Designing a nanobody against thioredoxin

The surface of thioredoxin that this nanobody covers centres on an exposed tryptophan beside the redox-active cysteines. Next to it runs a largely nonpolar loop with accessible backbone, and acidic and polar side chains line the edge of the patch.

Target sequence: MAIEATPANFDEQLGGPMTLVDFWADWCGPCKIMAPVLEQLEQEFGDRIKFVQFDVEQSETIPQRYKVMSIPSLVLFKDGVAKEKVTGIYPKEKLAHYLNRKLAEEK

Starting nanobody: QVQLVESGGGLVQPGGSLRLSCAASRSVSSFLRVGWYRQAPGKERESVASHVIGRAAKYADSVKGRFTISRDNAKNTVYLQMNSLKPEDTAVYYCTTWDRYTGRLSWGQGTQVTVSS

Predicted structure:
């Protein structure tokens, strides 16, 4: 189950070895397309990757801090450091392949 | 790639009015969501007003009844009408947009509003 981050607890959510943060908003149609994909990815990868979601309506600062220039966007953090951004819509299989690659690079 | 240019800021006495403009480099009708936020020195940024097409505008409690967000599609401009200004409204004001066709979030460079006697 994805964690719903707030501005106050955002940094706390990044404490693990690998965290994927979904930047979204309720008025963002493409974000709603990605939501079920991310739920399925959490079922597959949730034991290895912490899934976090952040509603951008909560803060103008946090998206800007990570140079999130479009939504939906996923930001992959390793040990609390932002490493990559994935922008737009992708099928589950493509994102699963991407996450498997990133987990393999860890080792 | 969307350029947003804010203007209309300045020095105004308490109780006065200003209208901020945010000129966009592409059609304002493509922005499903527009908004304004502000940042005072030493303070965190705060949302002031926002509008999503098809919904009512939203306002921070501190500005309700005094500020109005609006759009002018013909001029490709988003406005913030600010009335009954208080010293507490002193800040840099930024407009924000979300383009429904590209998914892009955009922010301008800001315009300074100073409310002082």
């Amino acid at each position: 189950m994805a964690i719903e981050a707030t501005p106050a607890n955002f940094d706390e959510q990044l404490g693990g070895p690998m965290t994927l943060v979904d930047f979204w908003a309720d008025w963002c149609g493409p974000c709603k397309i990605m939501a079920p994909v991310l739920e399925q990815l959490e079922q597959e990868f949730g034991d290895r990757i912490k899934f976090v979601q952040f509603d951008v309506e909560q803060s103008e600062t946090i998206p800007q801090r990570y140079k999130v220039m479009s939504i939906p966007s996923l930001v992959l953090f390793k040990d609390g450091v932002a490493k990559e951004k994935v922008t737009g819509i992708y099928p589950k299989e493509k994102l699963a392949h991407y996450l498997n690659r990133k987990l393999a690079e860890e080792k | 790639q969307v350029q947003l240019v804010e203007s209309g800021g300045g020095l105004v006495q308490p109780g006065g009015s200003l209208r901020l403009s945010c000129a966009a480099s592409r059609s304002v009708s493509s922005f499903l969501r527009v908004g304004w936020y502000r940042q005072a020195p030493g303070k965190e940024r705060e949302s002031v007003a926002s509008h999503v097409i098809g919904r009512a505008a939203k306002y921070a409690d501190s500005v309700k009844g005094r500020f109005t967000i609006s759009r002018d599609n013909a001029k490709n401009t988003v406005y913030l009408q600010m009335n009954s200004l208080k010293p507490e409204d002193t800040a840099v004001y930024y407009c924000t947009t979300w383009d429904r066709y590209t998914g892009r979030l955009s922010w301008g460079q800001g315009t300074q509003v100073t409310v002082s006697s």

All structures and outcomes here come from a prediction model rather than from measurement, and real binding may differ. Residues are numbered sequentially along each chain, not by an antibody scheme.

At the start, the nanobody's L32, R33, V52 and W98 surround the target's W27. Its CDR3 forms backbone hydrogen bonds with the target's M69 and I71, while arginines in CDR1 and CDR2 meet the acidic residues. Every mutation is made in the nanobody and judged against the incumbent, the best design so far.

The first design carries R104F in CDR3, where the arginine only grazes the target's M69 and S70. The modelled interface deteriorates sharply, and the nanobody can no longer be placed with confidence. Such light contacts do little to explain this, though a rigid ring may be hard to accommodate here.

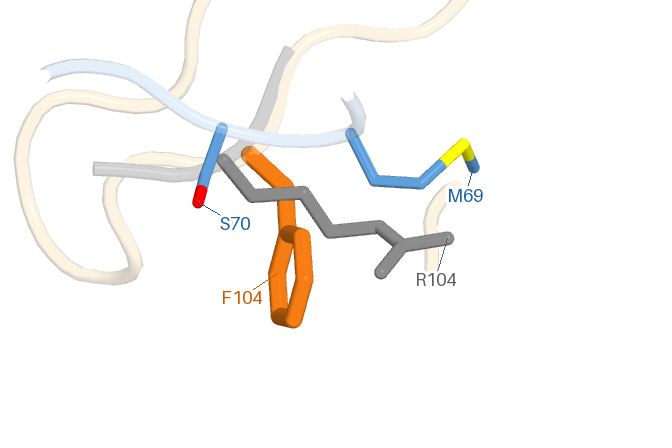
R104F beside the target's M69 and S70, with the old side chain gray, the new one orange and target residues blue. Throughout, dashed lines are the polar contacts of just the one model drawn; the text goes by what most predictions agree on, which may be fewer bonds.

R55Q alters a CDR2 arginine that forms a salt bridge with the target's D26. This design is expected to be a much weaker binder. No reliable binding mode emerges, plausibly because the shorter, neutral glutamine cannot replace the charge pair.

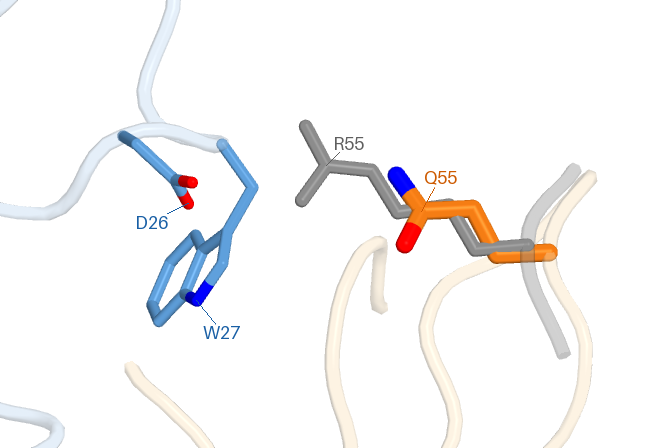
R55Q, laid onto the earlier design's pose, near the target's D26 and W27.

In CDR3, L105F replaces a leucine that rests against the target's S70 and shares a backbone hydrogen bond with M69. The mutation is predicted to strengthen binding, and it joins the incumbent. Phenylalanine keeps that bond and lies against W27, M69, S70 and I71, probably filling space that leucine leaves empty. Elsewhere, the nanobody's R104 settles against S70, and its Y37 loses a hydrogen bond to the target's Q64.

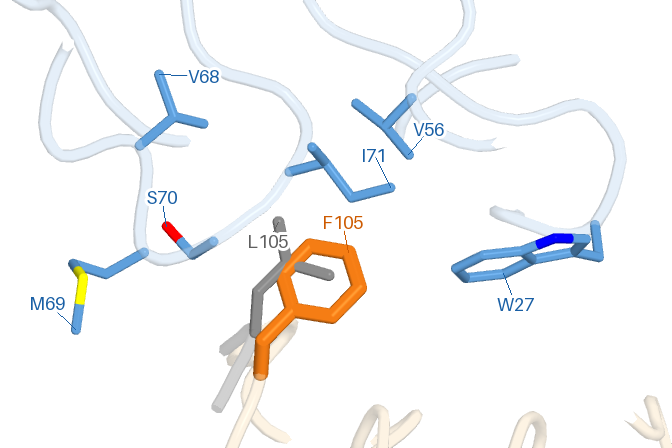
L105F among the target's W27, M69, S70 and I71.

A56E changes a CDR2 alanine that has no lasting contact with the target. It is predicted to be neutral and is not kept. Glutamate makes no steady contact either, so its charge presumably matters little.

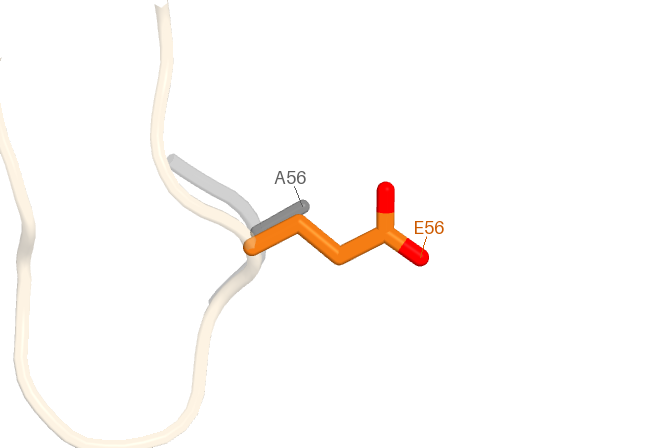
A56E, with no target residue close enough to be drawn.

F105V puts valine in place of the ring that touches the target's W27, M69, S70 and I71. By the score, the design is far inferior. The model finds no convincing complex, suggesting that a short, branched side chain cannot fill this space.

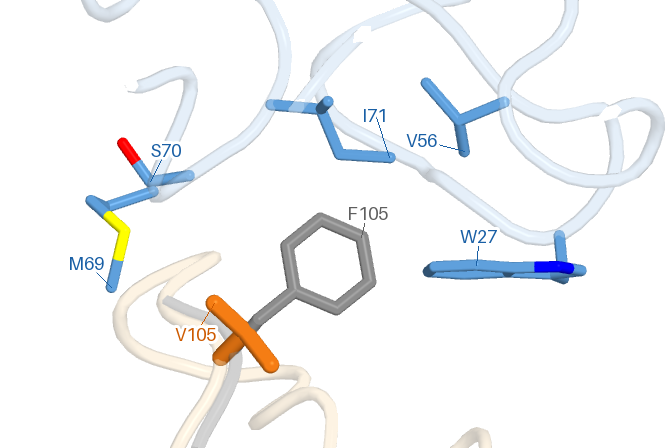
F105V near the target's W27, M69, S70 and I71.

G103Q gives a side chain to a CDR3 glycine whose backbone hydrogen-bonds to the target's I71. Predicted binding is essentially unchanged, and the incumbent stands. Glutamine preserves the bond and reaches the target's P30, but the nanobody's W98 loses touch with C28, so gain and loss may cancel.

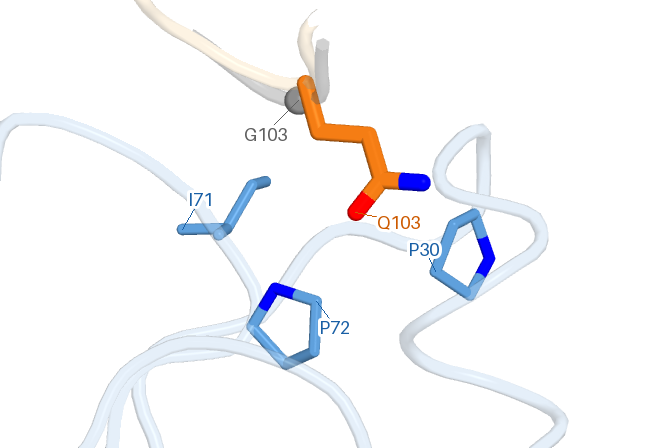
G103Q beside the target's P30, I71 and P72.

V52T modifies a CDR2 valine that sits against the target's W27. It is predicted to be strongly deleterious, and the complex becomes uncertain. Threonine has nearly the shape of valine, so the likely problem is a hydroxyl where a methyl group met the aromatic ring.

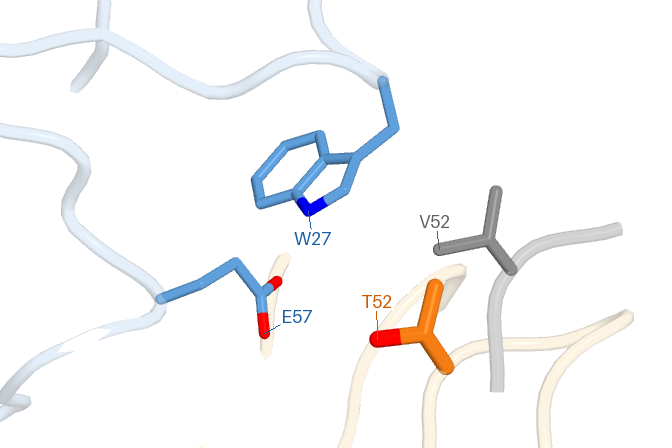
V52T near the target's W27 and E57.

F105W enlarges the ring that lies against the target's W27 and its loop from M69 to I71. The modelled interface deteriorates greatly. Tryptophan retains W27 and M69, including the backbone bond, and reaches V56, but it loses S70 and I71. It seems too large to sit as phenylalanine does.

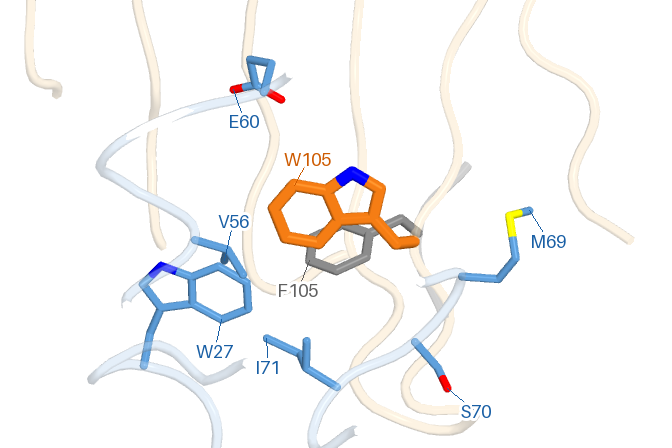
F105W among the target's W27, V56, M69, S70 and I71.

With R55W, an aromatic residue replaces the salt-bridge partner of the target's D26. This is predicted to weaken binding. Tryptophan leans against D26 but offers no positive charge. Its bulk may compensate in part, since the setback is smaller than with glutamine.

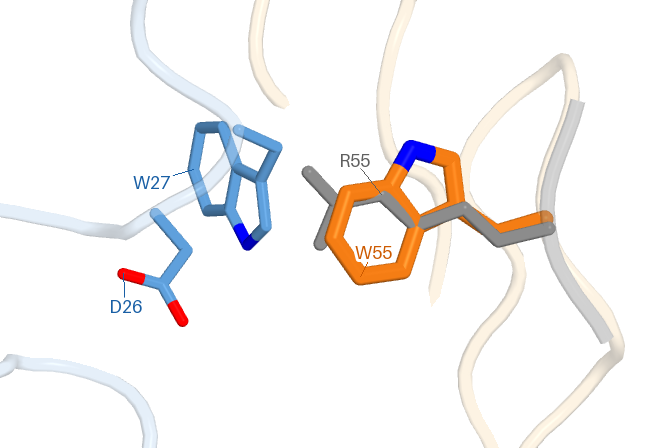
R55W beside the target's D26 and W27.

G103L returns to the glycine that bonds through its backbone to the target's I71. The modelled interface improves, making this design the incumbent. Leucine keeps the bond and covers the target's P30 with no loss elsewhere. A nonpolar side chain probably suits the proline ring better than glutamine does.

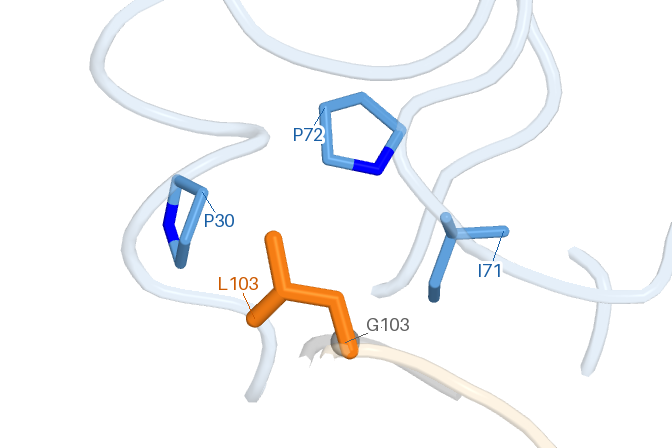
G103L beside the target's P30, I71 and P72.

R33F replaces a CDR1 arginine that lies along the target's W27 and forms salt bridges with E57 and E60. The design is expected to be a weaker binder. Phenylalanine holds W27, but the charge pairs are gone, which is the likely cost. The framework contacts also rearrange: the nanobody's K58 pairs with E57, its R45 loses a hydrogen bond to the target's Q64, and its W107 trades Q64 and M69 for E60.

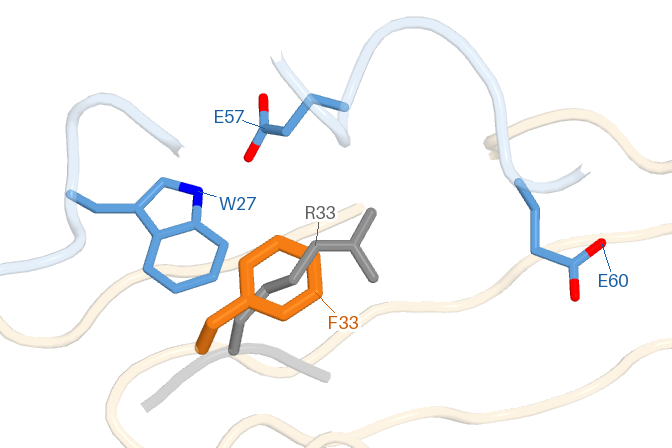
R33F near the target's W27, E57 and E60.

T96S removes a methyl group from a CDR3 threonine that just brushes the target's E60. The result is inferior by the score. Serine has no steady contact with the target, but so small a difference hardly explains the outcome. Threonine may help support the loop.

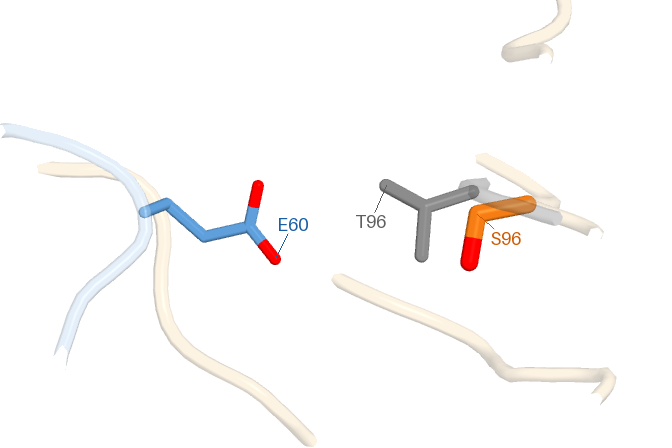
T96S near the target's E60.

W98F shrinks a CDR3 ring that contacts the target's W27, C28 and I71. The change is predicted to be neutral, and tryptophan stays. Phenylalanine gives up C28, and the nanobody's F105 no longer presses on the target's M69. The smaller ring still meets W27 and I71, which appears to be enough.

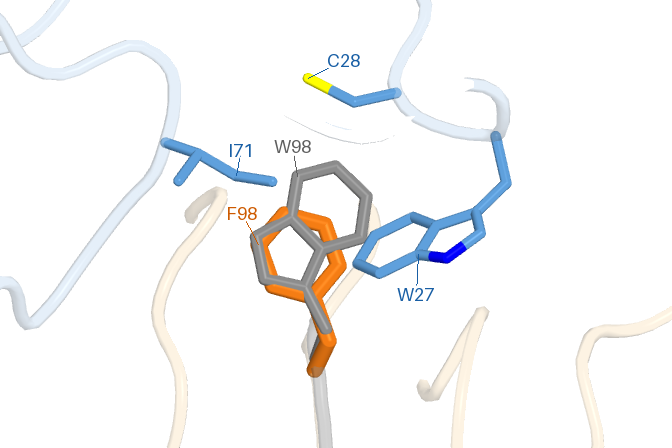
W98F among the target's W27, C28 and I71.

F105W is now made with L103 present, again replacing the ring that touches the target's W27, M69, S70 and I71. It is predicted to weaken binding severely. Tryptophan keeps only W27 and the backbone bond to M69, and the nanobody's W107 also loses M69. Excess bulk remains the likely cause.

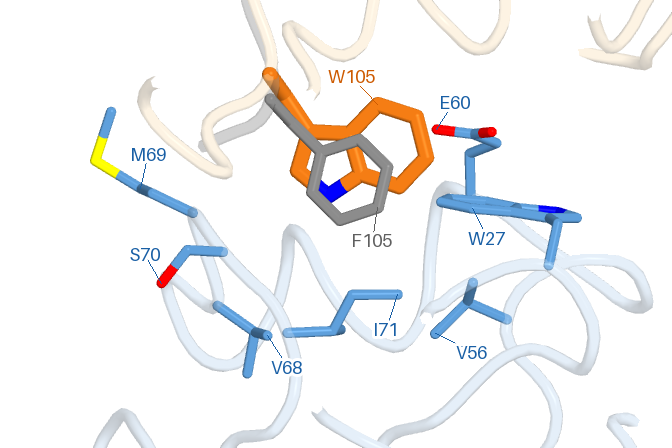
F105W with the target's W27, V56, M69, S70 and I71.

L103E puts a charge on the residue that covers the target's P30 and bonds to the backbone of I71. This design is expected to be a far weaker binder. Glutamate still touches P30, but a backbone hydrogen bond to S70 replaces the one to I71, and the nanobody's W98 loses C28. As the similarly sized glutamine is tolerated, the negative charge probably disturbs this nonpolar spot.

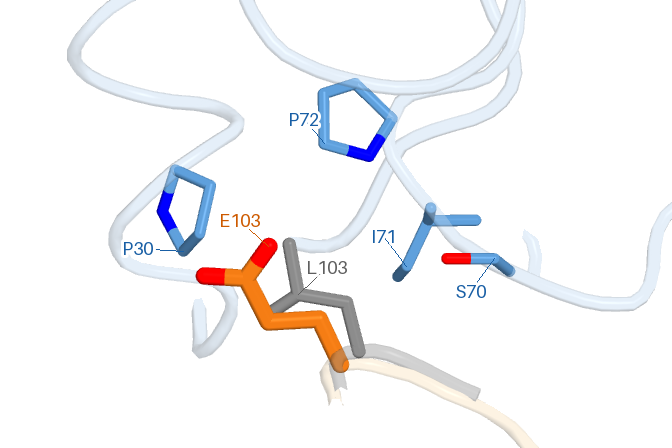
L103E near the target's P30, S70 and I71.

V52Y swaps the valine against the target's W27 for a large aromatic residue. The predicted effect is strongly deleterious, with no dependable placement of the nanobody. Tyrosine may crowd W27. Together with the threonine result, this suggests a position that needs to be both compact and nonpolar.

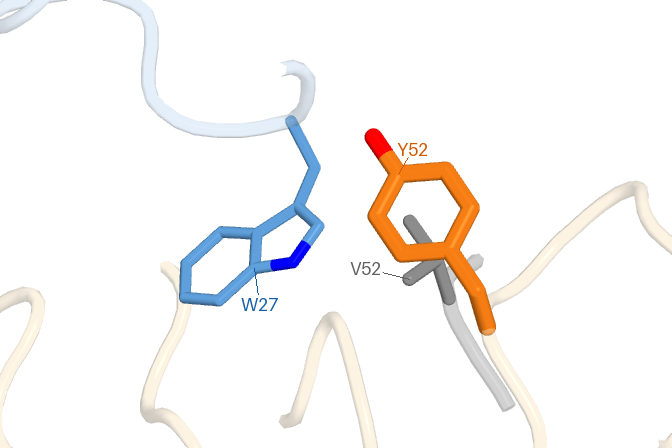
V52Y beside the target's W27.

R104M revisits the arginine that lightly touches the target's M69 and S70. The mutation is predicted to be beneficial and is carried forward. Methionine fits closely against both residues. Its flexible, nonpolar chain can probably follow this surface in a way that a phenylalanine ring cannot.

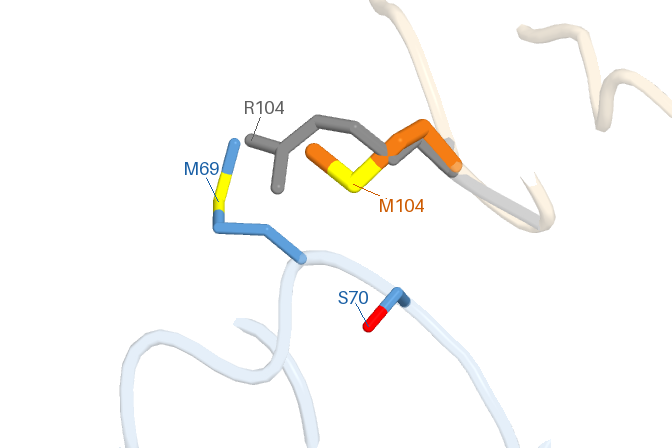
R104M beside the target's M69 and S70.

R33F is made with M104 present, replacing the arginine that contacts the target's W27 and pairs with E57 and E60. The modelled interface deteriorates. Phenylalanine keeps only W27, and the nanobody's K58 again pairs with E57, apparently without making up the loss. Its R45 and W107 also let go of the target's Q64, and its F105 no longer presses on M69.

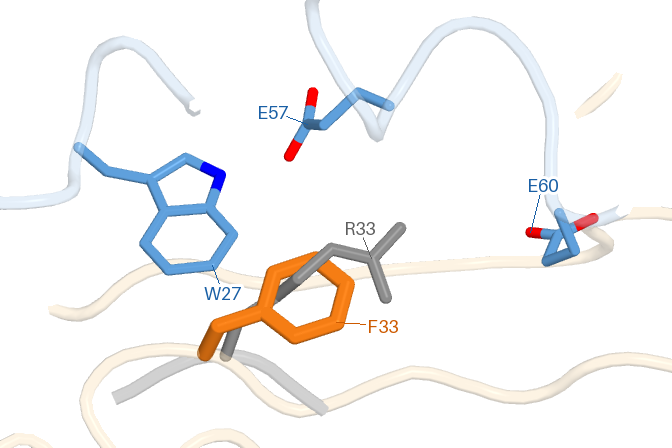
R33F with the target's W27, E57 and E60.

The best design overall combines G103L, R104M and L105F, all in CDR3. It is expected to be a much stronger binder than the starting nanobody, and its interface is predicted with confidence.

Final nanobody: QVQLVESGGGLVQPGGSLRLSCAASRSVSSFLRVGWYRQAPGKERESVASHVIGRAAKYADSVKGRFTISRDNAKNTVYLQMNSLKPEDTAVYYCTTWDRYTLMFSWGQGTQVTVSS

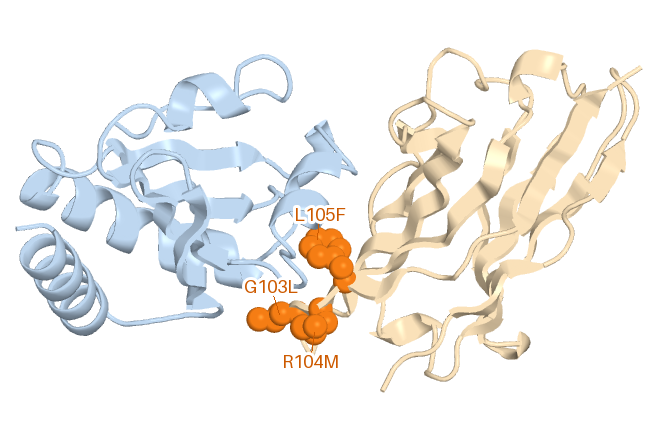
The final complex, with thioredoxin pale blue, the nanobody pale orange and the side chains that differ from the start as orange spheres.

For this target, the predictions favor a close nonpolar fit around W27 and along the loop from M69 to I71. On the nanobody, that means a compact valine at 52, tryptophan or phenylalanine at 98, leucine at 103 over the target's P30, flexible methionine at 104 and phenylalanine at 105, with the backbone of 103 and 105 hydrogen-bonded to the loop. They also favor arginine at 33 for the target's E57 and E60, and at 55 for D26, even though the target's like-charged K32 lies nearby. Threonine is preferred to serine at 96, while position 56 accepts glutamate. The changes to avoid are removing either arginine's charge, adding polarity or bulk at 52, placing an acid at 103 or a rigid ring at 104, and making 105 as small as valine or as large as tryptophan.